# Nanobody variants against UPF0146 protein A4E40_01169

The target was UPF0146 protein A4E40_01169 from Methanomicrobiales.

Target sequence: MAGLKHIERNIASYIAKYYHNVAEIGVGQNPETALILRDYGVKVFCTDIRPSPTIPGVRIVCDDIFAPNLELYRGLDLIYSIRPHEEMMPGLIALAREVDCDLLVYHLGFEGFQNGGELIDCGVILHRYFRGQNPSNRVF

Starting nanobody (VHH), numbered sequentially along the chain: QLQLVESGGGLVQAGGSMRLSCAASGTLTNYYYGWHRQAPGKQRELVAKISDTSAFYDDSVKGRFTISRDNTKNTVYLQMNSLKVEDTAVYYCAATRGGYHSLIYWGQGTQVTVSS

Here is the predicted structure of the unmutated complex.
């Protein structure tokens, strides 16, 4: 079948299996993963530092990962980012730690941030760079 | 404290159908409900889950199983069709509000045995 949405579909299927209340950091112009998650019944919103076009059914909030509005992220079980620039990685990890939720990242090609994190093969490779410290909902 | 009671399990021939029920002691609204199963010697795995609006299915049951809910009866169902021997397991109903720190409520389980 066509591979245009293969990456986003695999990421969304993995996230929908384990997570319920999530945010995509740095959504840019590609909300496809969030749209698929919404269709699976996951509560999802997206952020980007730039103003983004309105997309029906997906909330997009302007927020800066280097000065994040922490209240946006309270109560999430996951933040994720797709192809973040490397300079964003320390901010993503800091945010996940502060919120105390999981962090999943998809990197372009075979790249990784310092080869770090736990690797997850769900048809594509995801990197878990942070695991929340008090998980009560991890195996739902 | 939310309580969950499963019913409807038993013995069925391969290719057959069975419907499981999960009665909740309170409202279903704002909860994710799921069916999980645990085969002998294996870890418990998600089968299907349902939100207020949408359902998610594991690939192994997609097209054969249907999860549904009746908010007026506070009951969640799992309709299992085209059953296979590999579907043999204890099936558990579970509920959560979601979020990293949210509690998971579990039923005691109901045995489903699929004979060849």
């Amino acid at each position: 079948m066509a591979g245009l949405k293969h990456i986003e579909r695999n990421i969304a299927s993995y996230i929908a299996k384990y997570y319920h209340n999530v945010a995509e950091i740095g959504v840019g112009q590609n909300p496809e993963t969030a749209l698929i998650l919404r269709d699976y019944g996951v509560k999802v919103f997206c952020t980007d530092i730039r103003p983004s076009p309105t997309i029906p059914g997906v909330r997009i909030v302007c927020d800066d990962i280097f000065a994040p509005n922490l209240e946006l992220y309270r109560g999430l079980d996951l933040i994720y980012s797709i192809r973040p620039h490397e300079e964003m990685m320390p901010g993503l990890i800091a945010l996940a730690r502060e919120v105390d939720c999981d962090l999943l990242v998809y990197h372009l090609g075979f790249e990784g941030f310092q080869n770090g994190g736990e690797l997850i093969d769900c048809g594509v490779i995801l990197h878990r760079y942070f695991r929340g410290q008090n998980p009560s909902n991890r195996v739902f | 404290q939310l309580q969950l009671v499963e019913s409807g399990g038993g013995l069925v021939q391969a290719g057959g159908s069975m419907r499981l029920s999960c009665a909740a002691s309170g409202t279903l609204t704002n909860y994710y409900y799921g069916w999980h199963r645990q085969a002998p010697g294996k870890q418990r795995e998600l089968v299907a889950k349902i939100s207020d609006t949408s359902a998610f299915y594991d690939d192994s049951v997609k097209g054969r199983f249907t999860i549904s809910r009746d908010n007026t009866k506070n009951t969640v169902y799992l309709q299992m069709n085209s059953l296979k021997v590999e579907d043999t397991a204890v099936y558990y109903c579970a509920a959560t509000r979601g979020g990293y720190h949210s509690l998971i409520y579990w039923g005691q389980g109901t045995q489903v045995t699929v004979s060849s």

All structures and binding outcomes described here were computed predictions, and none was measured.

## CDR2 and CDR3

In the first step, the binder with threonine in place of Ser54 was predicted to underperform the starting design. In CDR2, Ser54 had hydrogen-bonded to the backbone of target Asp39 and rested against target Tyr40. With threonine, the binder could not be placed on the target with confidence. Threonine keeps the hydroxyl but adds a methyl branch next to the backbone, which may have been hard to fit so close to the end of the target's helix. Serine stayed.

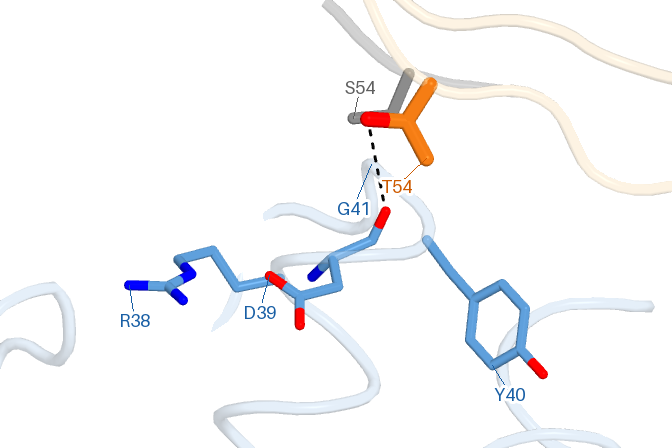
Threonine in place of binder Ser54 beside target Arg38, Asp39, Tyr40 and Gly41, with the old side chain gray, the new one orange and the target's residues blue. Dashes in these pictures mark polar contacts in a single prediction; the description keeps to bonds found in a majority of the models.

Introducing phenylalanine in place of Leu103 decreased the binder's predicted affinity. This CDR3 leucine had only grazed target Ser136, and the variant gave no reliable model of the complex. So faint a contact did not explain the loss, although the larger, stiffer side chain may have altered the shape of the loop. The change was dropped.

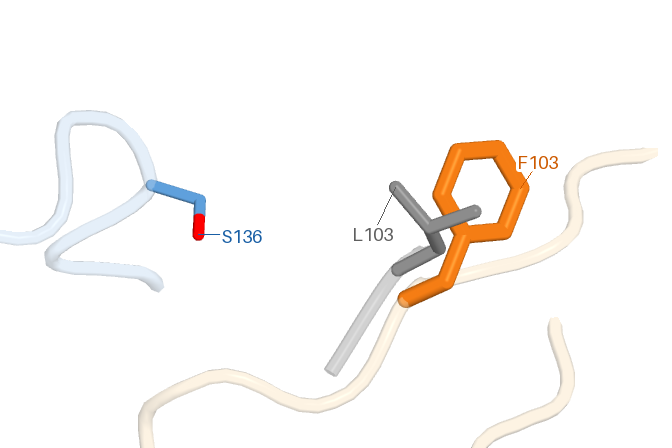
Phenylalanine in place of binder Leu103, with target Ser136.

With isoleucine in place of Gly99, also in CDR3, computed affinity decreased. The glycine backbone had formed a hydrogen bond with target Asp77, whereas the variant had no dependable binding arrangement. Glycine can adopt backbone angles that a branched residue resists, so isoleucine may have distorted the loop just ahead of binder Tyr100, which made extensive contact with the target. The starting design remained the best so far.

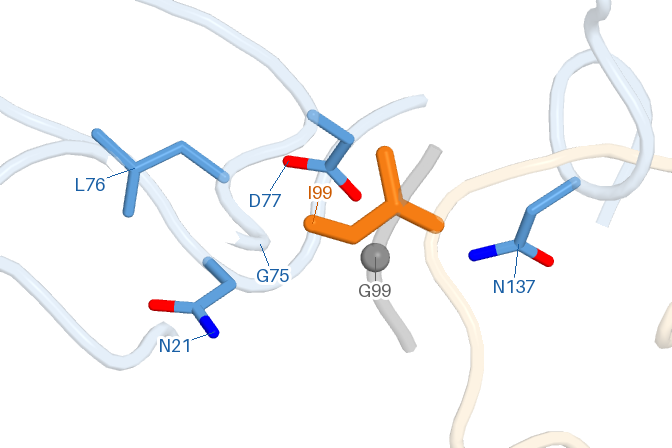
Isoleucine in place of binder Gly99, laid onto the earlier design's pose near target Asn21, Gly75, Leu76, Asp77 and Asn137.

The binder with tyrosine in place of Phe56 was predicted to bind less well than the best design so far. The CDR2 phenylalanine had lain against target Ala16, Lys17 and Tyr40, a helical surface offering a methyl group, an aliphatic stem and an aromatic ring. The tyrosine variant could not be positioned reliably. Since the only addition was a hydroxyl, the site probably lacked either room or a hydrogen-bond partner for it. Phenylalanine was kept.

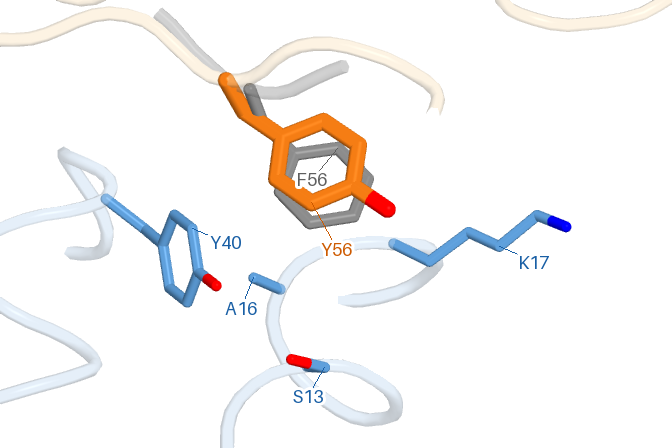
Tyrosine in place of binder Phe56, with target Ser13, Ala16, Lys17 and Tyr40.

Putting alanine in place of Gly98 lowered the binder's modelled affinity. This CDR3 glycine had made only marginal contact with target His20, and the alanine variant's placement was uncertain. The contacts offered little explanation. As at position 99, the loop may have needed the backbone freedom of glycine, which was retained.

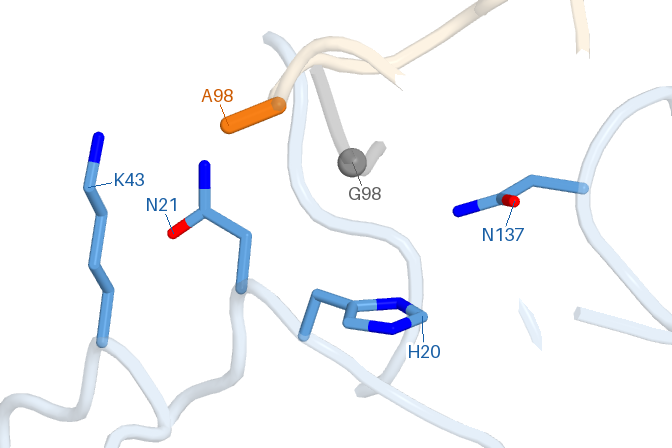
Alanine in place of binder Gly98, laid onto the earlier design's pose near target His20, Asn21, Lys43 and Asn137.

As a result of asparagine in place of Thr96, predicted affinity fell. Near the base of CDR3, Thr96 had packed against Phe140, the target's terminal residue, and no trustworthy complex emerged without it. Threonine can offer a methyl group to an aromatic ring, while asparagine presents a polar amide that is costly to bury. That difference plausibly accounted for the result, and the starting design again stood.

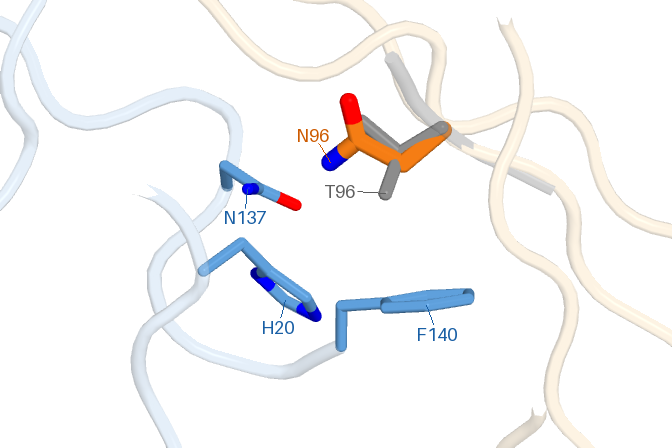
Asparagine in place of binder Thr96, laid onto the earlier design's pose near target His20, Asn137 and Phe140.

The binder with valine in place of Ile104 was predicted to outbind the best design so far. At the other end of CDR3, isoleucine had contacted target Asn137 and Phe140, and valine kept only the Asn137 contact. The contacts alone therefore did not explain the gain. Valine is similarly branched and nonpolar but one carbon smaller, and it may have let the target's C-terminal tail settle more comfortably. Val104 was carried forward.

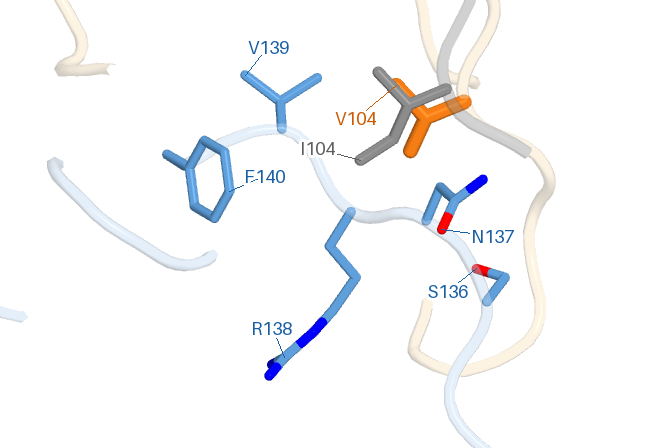
Valine in place of binder Ile104, alongside target residues Ser136 through Phe140.

Introducing glycine in place of Ser54 greatly increased the binder's predicted affinity. The serine's hydrogen bond to the target Asp39 backbone and its packing against Tyr40 disappeared, leaving glycine just brushing target Arg38 through Gly41. Elsewhere, binder Ser51 gained a hydrogen bond to the backbone of target Gly41, binder Thr96 met target His20, and binder Tyr100 regained a hydrogen bond to target Asp102 seen in the starting design. Binder Tyr100 and His101 both stopped packing against target Asn134.

Taken with the threonine result, this step suggested that small size or backbone freedom mattered more at position 54 than a side-chain hydrogen bond, perhaps because it let CDR2 sit better against the helix end. Gly54 joined Val104 in the best design so far.

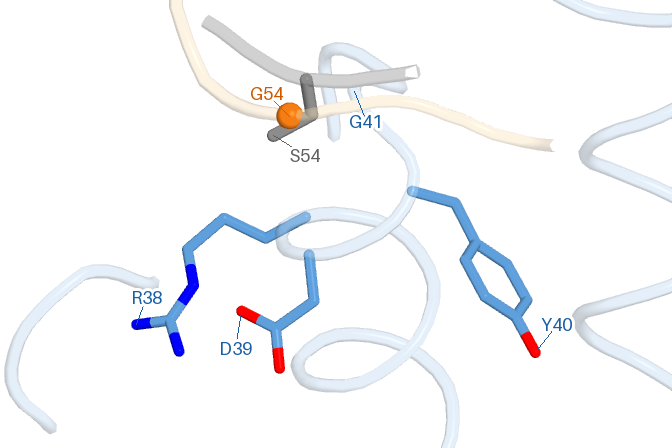
Glycine in place of binder Ser54, with target Arg38, Asp39, Tyr40 and Gly41.

## Beside target Phe140

With methionine in place of Tyr33, computed affinity held about level. Both the aromatic ring and its flexible replacement in CDR1 made only glancing contact with target Phe140. Binder Lys49 lost its hydrogen bond to target His20, with no evident net cost. Position 33 seemed to contribute little directly, and the change was not carried forward.

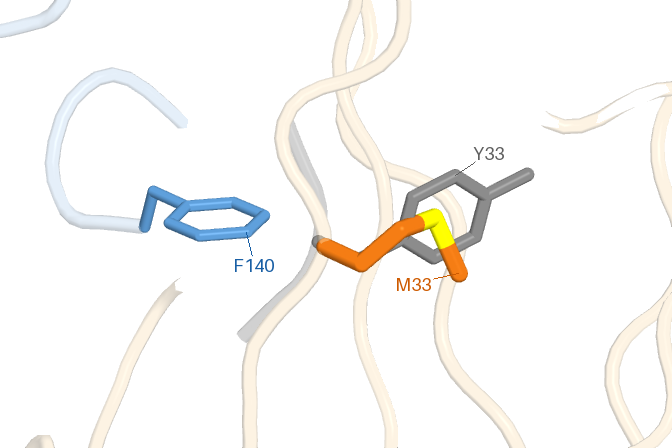
Methionine in place of binder Tyr33, with target Phe140.

The binder with leucine in place of Ala95 fell short of the best design so far in predicted binding. At the start of CDR3, alanine had scarcely reached target Phe140, and the larger leucine made no more of that contact. Meanwhile, binder Tyr100 lost its packing against target Arg138. The extra bulk may have shifted the loop without adding useful surface, so alanine stayed.

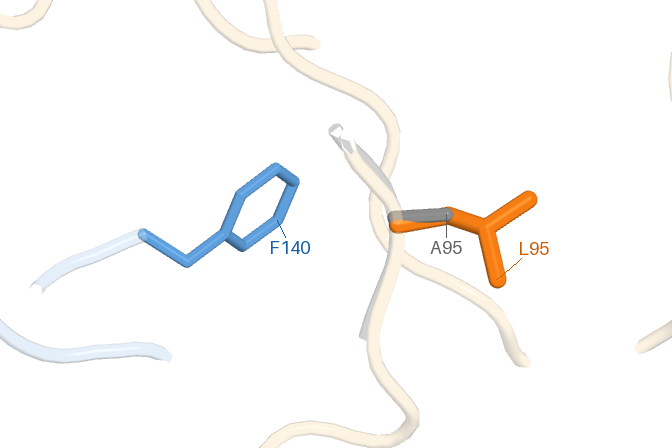
Leucine in place of binder Ala95, with target Phe140.

## The target's helices and adjoining loops

Introducing threonine in place of Phe56 sharply decreased the binder's predicted affinity. In the best design so far, the ring had spanned target Ser13, Ala16, Lys17 and Tyr40. With threonine, no convincing bound arrangement was found. A short, partly polar side chain probably could not bridge the two helices as a flat nonpolar ring did, and the change was discarded.

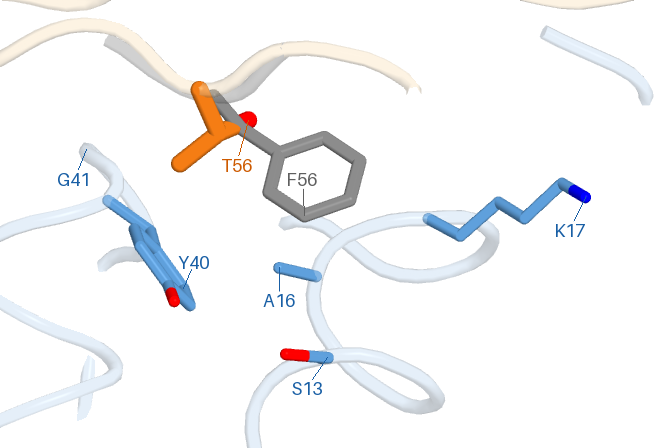
Threonine in place of binder Phe56, laid onto the earlier design's pose near target Ser13, Ala16, Lys17, Tyr40 and Gly41.

As a result of phenylalanine in place of Tyr32, modelled affinity increased. The CDR1 tyrosine had leaned on target His20 and hydrogen-bonded to its backbone. Phenylalanine gave up that bond, kept the His20 packing and added contact with target Lys43, while binder Tyr100 lost contact with target Arg138. A hydroxyl must shed water to bond at an interface, so this one may have been worth less than the packing available without it. Phe32 was carried forward with Gly54 and Val104.

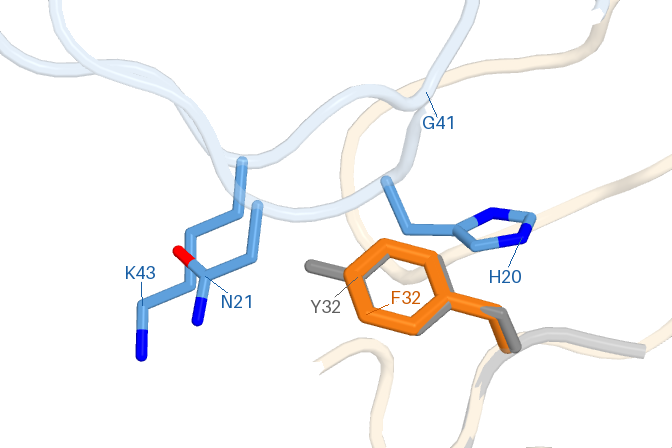
Phenylalanine in place of binder Tyr32, with target His20, Asn21, Gly41 and Lys43.

The binder with methionine in place of Phe56 was predicted to underperform the best design so far by a wide margin. Methionine still reached target Ala16, Lys17 and Tyr40 but missed Ser13, and binder Lys49 no longer packed against target Ala16. Nonpolar character alone was apparently insufficient. Together with the tyrosine and threonine steps, this pointed to a preference for a broad, rigid ring without a polar tip. Phe56 remained.

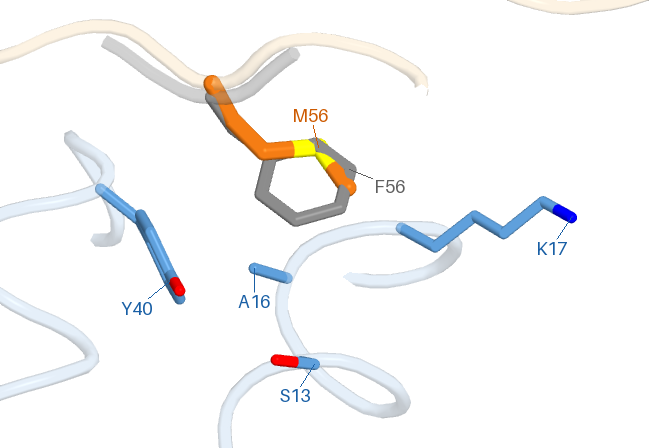
Methionine in place of binder Phe56, with target Ser13, Ala16, Lys17 and Tyr40.

Putting methionine in place of Ser51 greatly reduced the binder's computed affinity. Both residues touched target Gly41, but methionine could not reproduce serine's hydrogen bond to that backbone. Other parts of CDR2 also changed partners. Binder Lys49 traded its packing against target Ala16 and its bond to the Tyr19 backbone for packing and a backbone bond at target Lys17. Binder Ala55 lost its backbone-to-backbone hydrogen bond with target Asp39. The long side chain probably pushed a closely fitted loop out of position, and serine was kept.

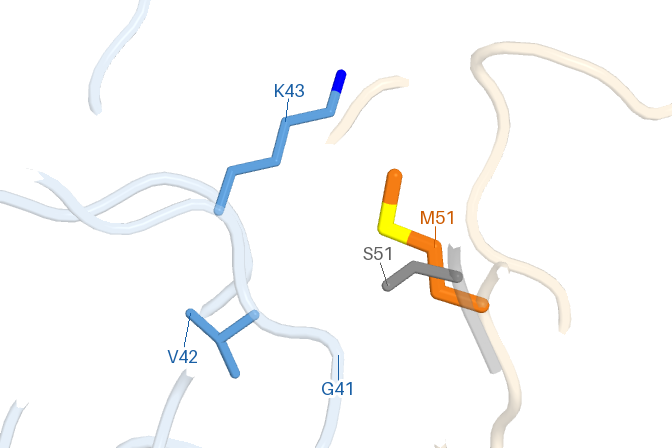
Methionine in place of binder Ser51, with target Gly41, Val42 and Lys43.

## The CDR3 tip and target Asp100

With arginine in place of His101, predicted affinity decreased. Histidine had hydrogen-bonded to target Asp100 and to the backbone of target Asn134, against which it also packed. Arginine formed a salt bridge with Asp100 but lost the hold on Asn134. Next to it, binder Tyr100 gained packing against Asp100 while losing its hydrogen bonds to target Asp102 and the Leu76 backbone. The charge pair apparently did not repay the disruption of this network, so histidine stayed.

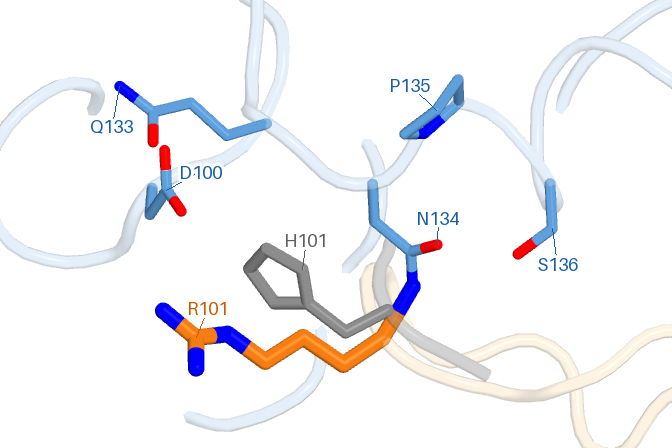
Arginine in place of binder His101, with target Asp100 and Gln133 through Ser136.

The binder with tyrosine in place of His101 was expected to bind more weakly than the best design so far. Tyrosine lost histidine's contacts with target Asp100 and Asn134 and only skimmed target Ser136. Binder Tyr100 picked up a hydrogen bond and packing with Asp100 but left target Asp77 and Cys101, and binder Phe32 parted from target Lys43. Both replacements at position 101 suggested that histidine's compact ring, with its two nitrogens, was better suited to linking Asp100 and Asn134. The change was not kept.

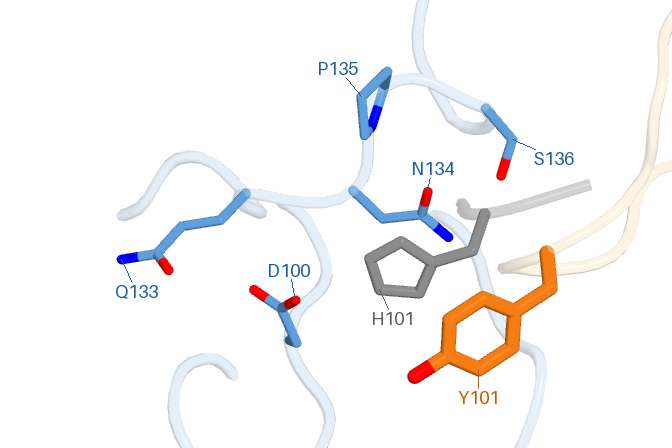
Tyrosine in place of binder His101, with target Asp100 and Gln133 through Ser136.

## The whole interface

The best design overall carried phenylalanine in place of Tyr32, glycine in place of Ser54 and valine in place of Ile104. It was predicted to bind far better than the starting design, and its interface was modelled with confidence.

Final sequence: QLQLVESGGGLVQAGGSMRLSCAASGTLTNYFYGWHRQAPGKQRELVAKISDTGAFYDDSVKGRFTISRDNTKNTVYLQMNSLKVEDTAVYYCAATRGGYHSLVYWGQGTQVTVSS

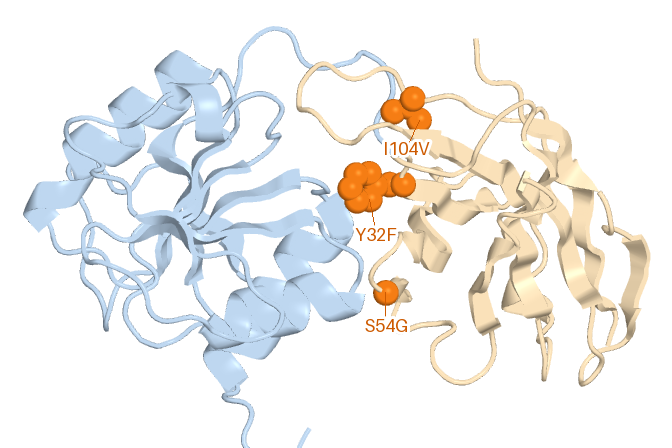
The whole final complex, with the target pale blue, the binder pale orange and the side chains that differ from the start shown as orange spheres.

Along the target's helices and adjoining loops, the predictions favored plain aromatic rings and a closely fitted CDR2. Binder Phe56 covered target Ser13, Ala16, Lys17 and Tyr40, while binder Phe32 lay against target His20 and Lys43. Position 51 did best with a small hydrogen-bonding side chain and position 54 with glycine. Around them, binder Lys49, Thr53 and Ala55 hydrogen-bonded to the target's backbone, although these positions were never varied.

In CDR3, the predictions favored glycines at 98 and 99, leucine at 103, and histidine at 101 to link target Asp100 and Asn134. Binder Tyr100, also never varied, made wide-ranging contacts that included target Asp77, Asp102 and Pro135. The target's terminal Phe140 was met by compact, methyl-bearing side chains at binder Ala94, Thr96 and Val104, together with His36 and Lys49.

The predictions disfavored added bulk at binder positions 51, 54, 95, 98, 99, 101 and 103, an amide at 96, and every tested replacement of Phe56. Overall, they appeared to reward fit above any single polar contact: two of the retained changes removed a hydrogen-bonding hydroxyl, while a new salt bridge came with weaker predicted binding.